The binder in this study covers a mostly helical, oily surface on a non-specific serine/threonine protein kinase from the Pentapetalae group of flowering plants. Much of that surface is a helix near the end of the target chain, rich in aromatic and leucine side chains. The rest comes from another helix, a short strand and a loop near the chain's start.

The target sequence is: MNKTKSTRVLPYPTQNLTEHYTIGNTLGQGQFGTTYLCTHKSTGQRYACKSIPKRKLICQEDYDDVWREIQIMHHLSEHPNVVRIRDTYEDQSCVHLVMELCEGGELFDRIVRKGHYSEREAAKLIKTIVGVVEACHSLGVMHRDLKPENFLFDTVEEDAALKATDFGLSVFYKPGLIHFLGLVLFASYWVYYFI

The starting design, an 89-residue minibinder with four helices, is: GLSEEELEAKFKEAGEILNEIIKGPDFDEDSVIDAAVEKLSLEDIEILVEGTKLLIEREIKSEDMSQKKIFKLQMMLEGVEALYEEKKQ

Predicted complex (target, then binder):
């Protein structure tokens, strides 16, 4: 009997998500996945887990898009206003992206609830958004889906940081940039292994 | 093929050449790739690919498998595989 080989997004195996995380309540549902609260078992720290069902990945391009999202999120992860990716996992049915939890909700919802932002507060938010766009561009990334729901506050506090998320439509401006970044990593890793 | 010890020795030689190119004074995306293709033989680039795969395999098999390390090694592999494709042309 012939069997259908599962197509993988990640070019390497992973441990199982549930070895390290307890999955909690649904935080949201998007076109290509569902986001859950998850808790790291050993530290008790809470994160968001975006689970993308592989049955929704119809062609090779869909698989490549998910891998690109993961690459882009790692590439941008040091920016303070981008949601930081922590771990990825892949099993037979899903790809799971574990990332920073943003409890403060969407930008638009906070604006509506607060009613009126001062000119200073609005300027600060706009400056942060422009800064994220500029950082993406300086790092060779075009987001292509910058809308209010893709900006979340990390906490419910007044001074919460605004974070960009959802890089599923993002691309590198130059196709070869990712390969160049791999060579830069080679030099960095070379020092670690051989010097 | 090569034993792991032989592969590691050749990987060290080819890797030093690539490392020096990347850290060179005229560093940019196109210059680094062009210099690597010019200065490394196809055999050298094949060694870089296979050596990087070996590092990935070792990390996957380790008791303390690190996703961050495997991701970085995978990115390195994609970089050297692109050199291989460019050299073949």
């Amino acid at each position: 009997m012939n069997k259908t080989k599962s197509t993988r997004v990640l070019p390497y195996p992973t441990q199982n998500l549930t070895e390290h995380y307890t999955i909690g309540n649904t935080l949201g549902q998007g076109q290509f996945g569902t986001t859950y609260l998850c808790t790291h078992k050993s530290t008790g720290q809470r994160y968001a887990c975006k689970s993308i069902p592989k049955r929704k990945l119809i062609c090779q391009e869909d698989y490549d898009d998910v891998w690109r999202e993961i690459q882009i999120m790692h590439h941008l992860s040091e920016h303070p206003n981008v949601v930081r990716i922590r771990d990825t996992y892949e099993d037979q049915s899903c790809v799971h992206l574990v990332m920073e939890l943003c409890e403060g909700g969407e930008l638009f919802d906070r604006i509506v609830r607060k009613g009126h932002y001062s000119e200073r507060e609005a300027a600060k938010l706009i400056k942060t958004i422009v800064g994220v766009v500029e950082a993406c561009h300086s790092l060779g990334v075009m987001h292509r889906d910058l809308k209010p729901e893709n900006f979340l506050f990390d906490t419910v506090e007044e001074d919460a940081a605004l974070k960009a998320t959802d890089f599923g439509l993002s691309v590198f401006y130059k196709p070869g940039l990712i390969h160049f970044l791999g060579l830069v990593l080679f030099a960095s890793y070379w020092v670690y292994y051989f010097i | 093929g090569l034993s792991e010890e032989e592969l590691e020795a050749k990987f060290k030689e080819a890797g030093e050449i690539l490392n020096e190119i990347i850290k060179g004074p005229d560093f940019d995306e196109d210059s680094v790739i062009d210099a690597a293709v010019e200065k490394l033989s196809l055999e050298d680039i094949e060694i870089l690919v296979e050596g990087t795969k070996l590092l990935i395999e070792r990390e996957i098999k380790s008791e303390d498998m690190s996703q961050k390390k495997i991701f970085k090694l995978q990115m390195m592999l994609e970089g050297v595989e692109a050199l291989y494709e460019e050299k073949k042309q």

Every structure here is a prediction and every binding outcome is computed from those predictions, with nothing measured. Each variant is built on the incumbent, the best design so far, and compared with it. All swaps are in the binder.

## Lys12Ile in helix 1

Is the Lys12Ile variant a stronger or weaker binder than the starting design?

Result: Neither; it is predicted to be about on par. The lysine only grazes the target's Trp190, whereas isoleucine rests against both Trp190 and Phe194. A hydrocarbon side chain suits those rings, but the added contact brings no clear gain, and Lys12 stays.

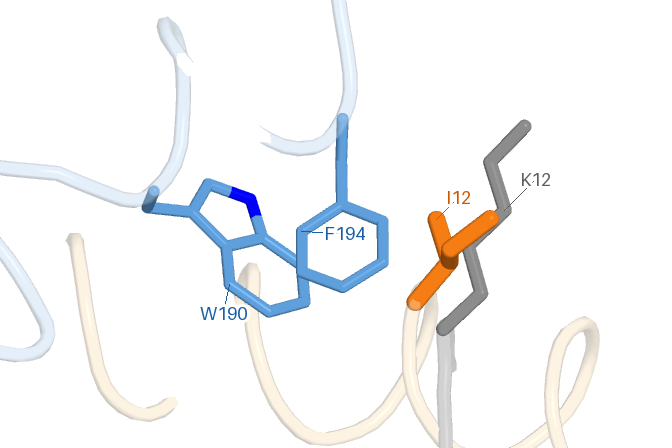
Lys12Ile beside the target's Trp190 and Phe194, with the old side chain in gray, the new one in orange and target residues in blue. Dashes in these pictures mark polar contacts in a single prediction; the text follows the consensus of the predictions, so the two can differ.

## Phe27Leu in a loop

What is the call on Phe27Leu: keep, cut or indifferent?

Result: Indifferent; predicted binding is flat. From the loop after helix 1, the phenylalanine lies against the target's Phe180 and Val184, while the smaller leucine just brushes Phe180. Contacts gained elsewhere, such as binder Leu55 against target Tyr189, may offset the loss. The incumbent is unchanged.

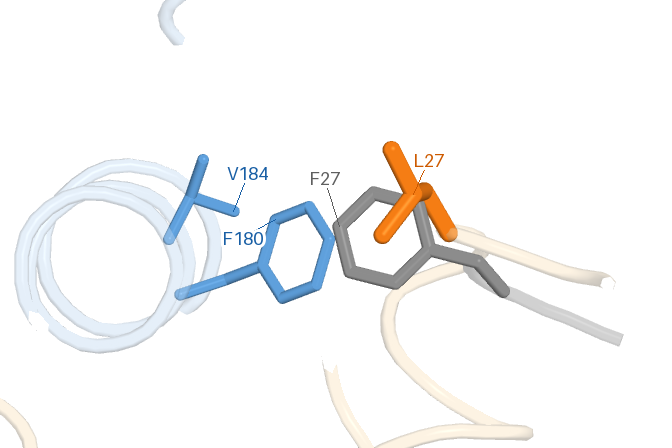
Phe27Leu with the target's Phe180 and Val184.

## Met76Arg in helix 4

Will the target be bound less tightly after Met76Arg?

Result: Yes, less tightly, by prediction. The methionine nestles among the target's Leu185, Phe186 and Tyr189. Arginine still meets Phe186 but otherwise shifts to Trp190 and Tyr193, and binder Ile22 loses its own hold on Phe186. A charged group is probably a poor match for this greasy patch, so Met76 stays.

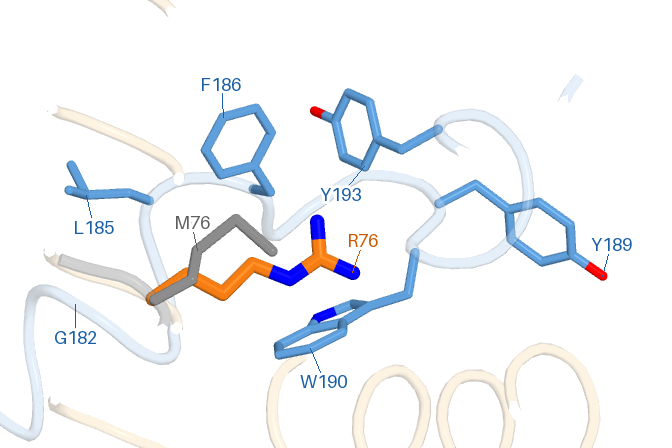
Met76Arg among the target's Leu185, Phe186, Tyr189, Trp190 and Tyr193.

## Lys69Arg in helix 4

How does binding respond to Lys69Arg?

Result: It is unchanged in the model. The lysine leans on the target's Tyr193 and hydrogen bonds to it, while arginine finds no stable partner. That link appears dispensable, though giving it up gains nothing, and the swap is set aside.

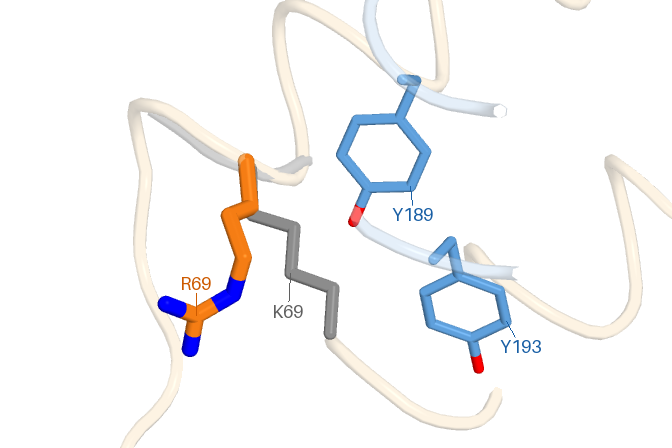
Lys69Arg near the target's Tyr189 and Tyr193.

## Gln67Lys in helix 4

Does Gln67Lys make a stronger or weaker binder than the incumbent?

Result: Weaker, according to the prediction. The binder's Gln67 hydrogen bonds to the backbone of Thr88 in the target's strand. With lysine, the model cannot place the binder reliably, so there are no new contacts to interpret. A neutral amide may fit this backbone site in a way that a longer, charged side chain cannot. The glutamine stays.

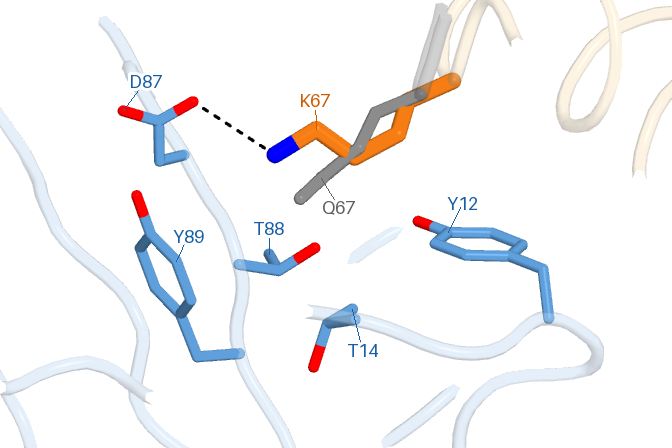
Gln67Lys near the target's Asp87, Thr88 and Tyr89.

## Lys23Met, Phe71Lys and Lys72Arg

Keep, cut or indifferent: what about Lys23Met in helix 1 together with Phe71Lys and Lys72Arg in helix 4?

Result: Cut; predicted binding worsens sharply. In the incumbent, Lys23 touches the target's Ala187 and Lys72 skims its Leu185, while Phe71 sits against the target's Trp67, Gln71 and His74. The variant has no dependable bound arrangement. Trading that well-packed ring for a charge is a plausible cause, but this variant cannot separate the three swaps, and none is carried forward.

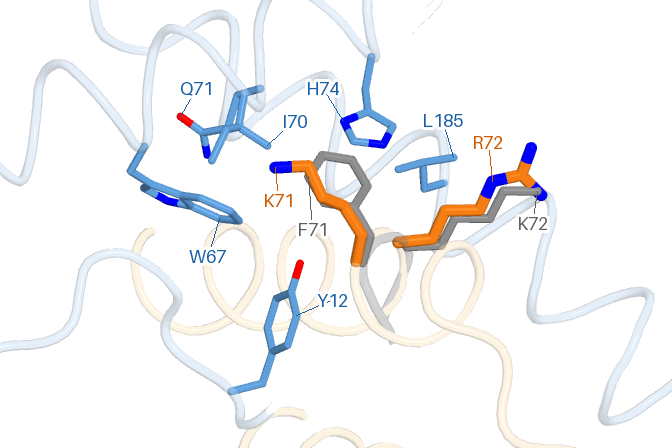
Phe71Lys and Lys72Arg, laid onto the incumbent's pose, near the target's Trp67, Gln71, His74 and Leu185.

## Lys72Asp in helix 4

Is the target held less tightly after Lys72Asp?

Result: No, it is predicted to be held more tightly. Where the lysine hardly reaches the target's Leu185, aspartate settles against Leu185 and Tyr189 and hydrogen bonds to the tyrosine. Binder Gln67 also gains contact with target Asp87. A short carboxylate is a good partner for a tyrosine hydroxyl, which may explain the gain. This variant becomes the incumbent.

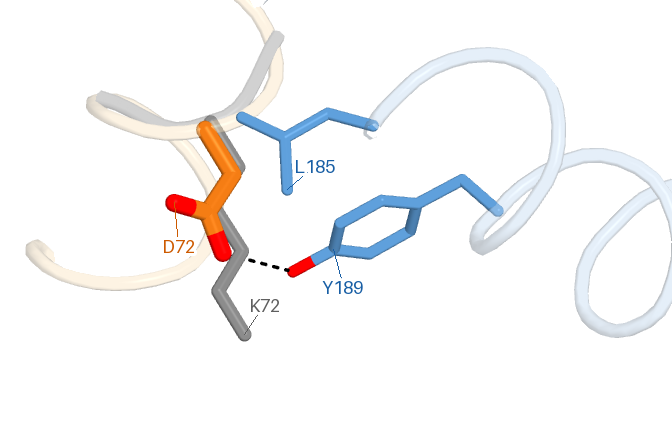
Lys72Asp with the target's Leu185 and Tyr189.

## Glu16Gln in helix 1

How would you describe binding after Glu16Gln?

Result: Unchanged, as modelled. Glutamate rests on the target's Trp190, and glutamine forms a hydrogen bond with it. Elsewhere, a salt bridge between binder Glu29 and target Lys174 disappears. The changes may cancel, and the incumbent stands.

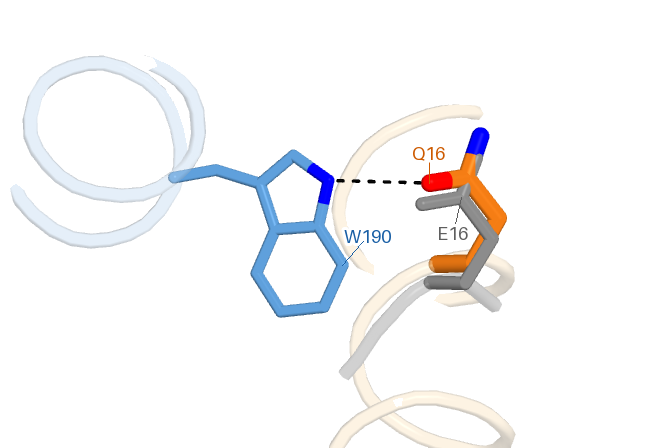
Glu16Gln beside the target's Trp190.

## Ile70Val in helix 4

Is the Ile70Val variant stronger or weaker than the incumbent?

Result: Neither; its predicted binding is about level. Both side chains lie against Tyr12 in the target's early loop. Valine is one carbon smaller but similarly branched and nonpolar, which seems sufficient here. The binder retains Ile70.

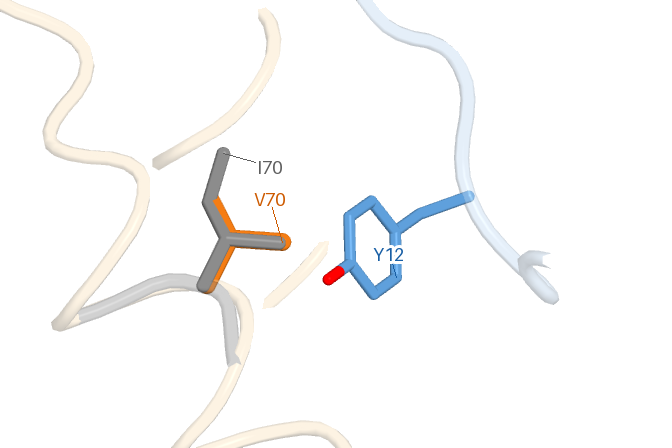
Ile70Val against the target's Tyr12.

## Phe71Asp in helix 4

What is the verdict on Phe71Asp: keep, cut or indifferent?

Result: Cut; computed binding is far worse. The swap removes the ring that fits against the target's Trp67, Gln71 and His74, and the model no longer settles on a trustworthy complex. A small, charged aspartate probably cannot replace that broad nonpolar surface. This single swap also strengthens the suspicion that losing Phe71 hurt the earlier triple variant. The phenylalanine stays.

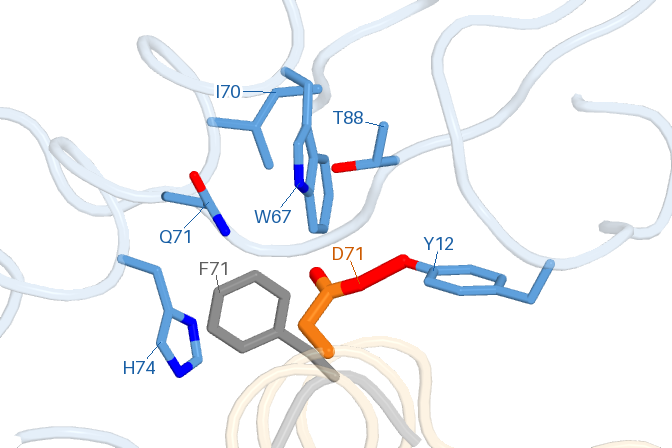
Phe71Asp near the target's Tyr12, Trp67, Gln71 and His74.

## Glu78Ser in helix 4

Will Glu78Ser loosen the binder's hold on the target?

Result: Yes, the predicted hold is looser. Glutamate hydrogen bonds to the target's Trp67 and Gln71 and also lies against the tryptophan. Serine bonds to the target's His179 instead, and binder Gln74 loses contact with Trp67. The new bonding apparently cannot make up for a weaker grip on the Trp67 helix, so Glu78 remains.

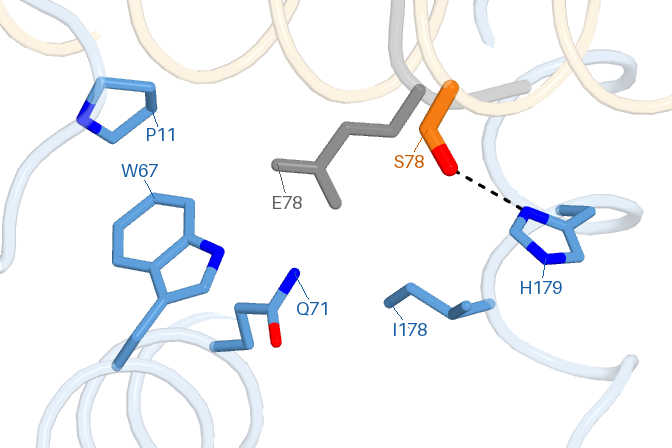
Glu78Ser with the target's Trp67, Gln71 and His179.

## Lys10Glu, Glu16Gln and Ile33Tyr

What happens to binding with Lys10Glu and Glu16Gln in helix 1, plus Ile33Tyr in helix 2?

Result: It improves in the prediction. Position 10 has no lasting target contact either way. Gln16 keeps the packing on the target's Trp190 and adds a hydrogen bond. Tyr33 lightly touches the target's Gly176, His179, Phe180 and Leu183, where isoleucine had no regular contact, and binder Val32 now meets Leu183.

Glu16Gln alone was flat, which suggests a role for the other swaps or the combination, but neither of those swaps is isolated. All three pass into the new incumbent.

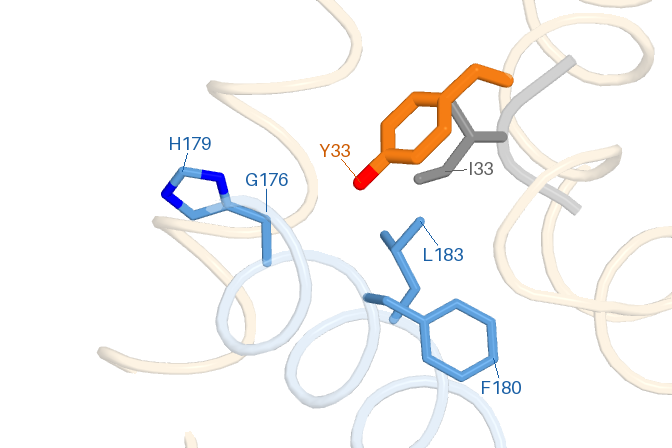
Ile33Tyr near the target's Gly176, His179, Phe180 and Leu183.

## Gln74Arg in helix 4

Does Gln74Arg give a stronger or weaker binder?

Result: A much weaker one, by prediction. The binder's glutamine tucks against the target's Pro11, Tyr12 and Trp67, where the early loop meets a helix. With arginine, the binder's placement becomes uncertain. Extra length and charge may be too much for this junction, although no reliable structure shows it. Gln74 is retained.

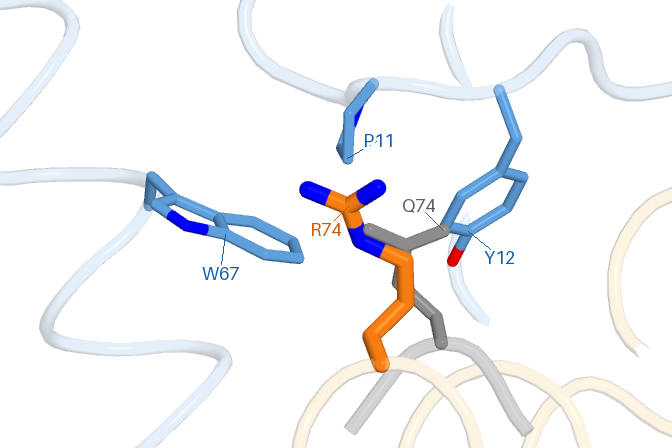
Gln74Arg beside the target's Pro11, Tyr12 and Trp67.

## Glu29Phe in a loop

Is Glu29Phe one to keep, one to cut, or a matter of indifference?

Result: Indifferent; modelled binding is flat. Glutamate forms a salt bridge with the target's Lys174 and touches Leu177 and Phe180. Phenylalanine gives up the charge pairing but spreads across those same residues and Gly176. This looks like an even trade of electrostatics for packing, and Glu29 stays.

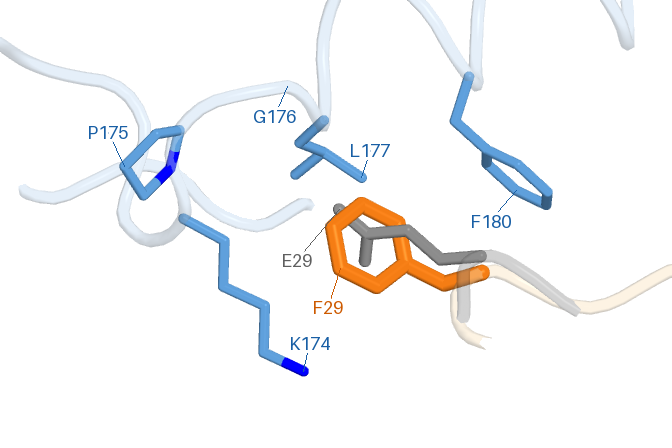
Glu29Phe with the target's Lys174, Gly176, Leu177 and Phe180.

## Leu73Ala in helix 4

Will the target be bound less tightly with Leu73Ala?

Result: No, about equally tightly in the model. Leucine touches the target's Tyr193 and alanine falls short of it, while binder Lys69 picks up target Tyr192. As with Lys69Arg, losing a contact to Tyr193 seems to cost little. The incumbent keeps Leu73.

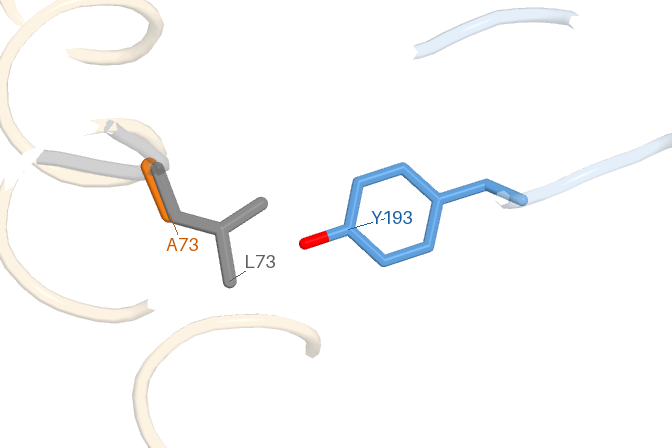
Leu73Ala beside the target's Tyr193.

## Thr52Ile in helix 3

How does Thr52Ile affect binding?

Result: Predicted binding improves. Threonine makes no consistent contact with the target, but isoleucine reaches its Phe186, a ring already bordered by the binder's Phe11, Leu18, Ile22, Leu48 and Met76. Replacing a hydroxyl with more hydrocarbon probably fills out this nonpolar cluster. The variant takes over as incumbent.

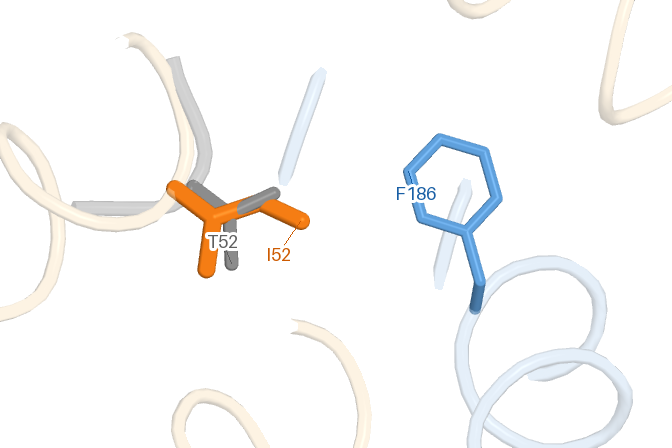
Thr52Ile against the target's Phe186.

## Ala14Val in helix 1

Is the Ala14Val variant a stronger or weaker binder than the incumbent?

Result: Neither; the prediction puts them about even. Position 14 has no persistent target contact with either side chain. Elsewhere, binder Phe11 gains contact with target Trp190, while binder Tyr33 loses a hydrogen bond to the backbone of target Phe180. Such shifts have no clear net effect, and Ala14 stays.

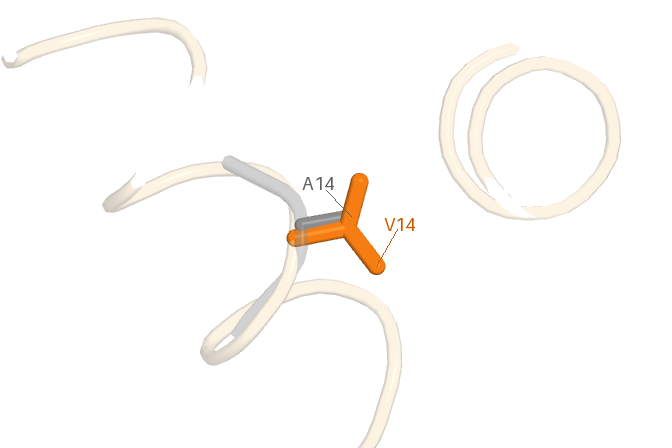
Ala14Val, with no target residue close enough to be drawn.

## What this target wants

The best design overall is the Thr52Ile variant, which also carries Lys10Glu, Glu16Gln, Ile33Tyr and Lys72Asp. It is predicted to bind far better than the starting design, and its interface is modelled with confidence.

Its sequence is: GLSEEELEAEFKEAGQILNEIIKGPDFDEDSVYDAAVEKLSLEDIEILVEGIKLLIEREIKSEDMSQKKIFDLQMMLEGVEALYEEKKQ

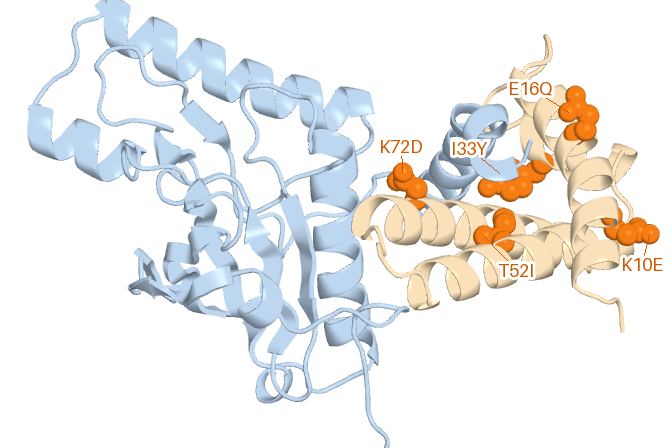
The whole final complex, with the target in pale blue, the binder in pale orange and side chains that differ from the start as orange spheres.

The predictions favor a nonpolar cradle for the target's Phe186, built from binder Phe11, Leu18, Ile22, Leu48, Ile52 and Met76. Of these, only positions 52 and 76 are tested, and both do better with the hydrophobic option. The binder's Phe27, Val32 and Tyr33 extend the coverage toward the target's Phe180 and Leu183.

Around the target's Trp67 and the neighboring loop and strand, the predictions favor an aromatic ring at binder position 71, a neutral amide at 67 and 74, and glutamate's long hydrogen-bonding reach at 78. They also favor a short acid at 72, next to the target's Tyr189.

Binder positions 12, 14, 27, 29, 69, 70 and 73 each tolerate the swap tried, so an added contact does not guarantee a gain, nor a lost one a penalty. The changes to avoid, as far as the predictions go, are a charge in place of Phe71, a long basic side chain at 67, 74 or 76, and shortening Glu78 to serine.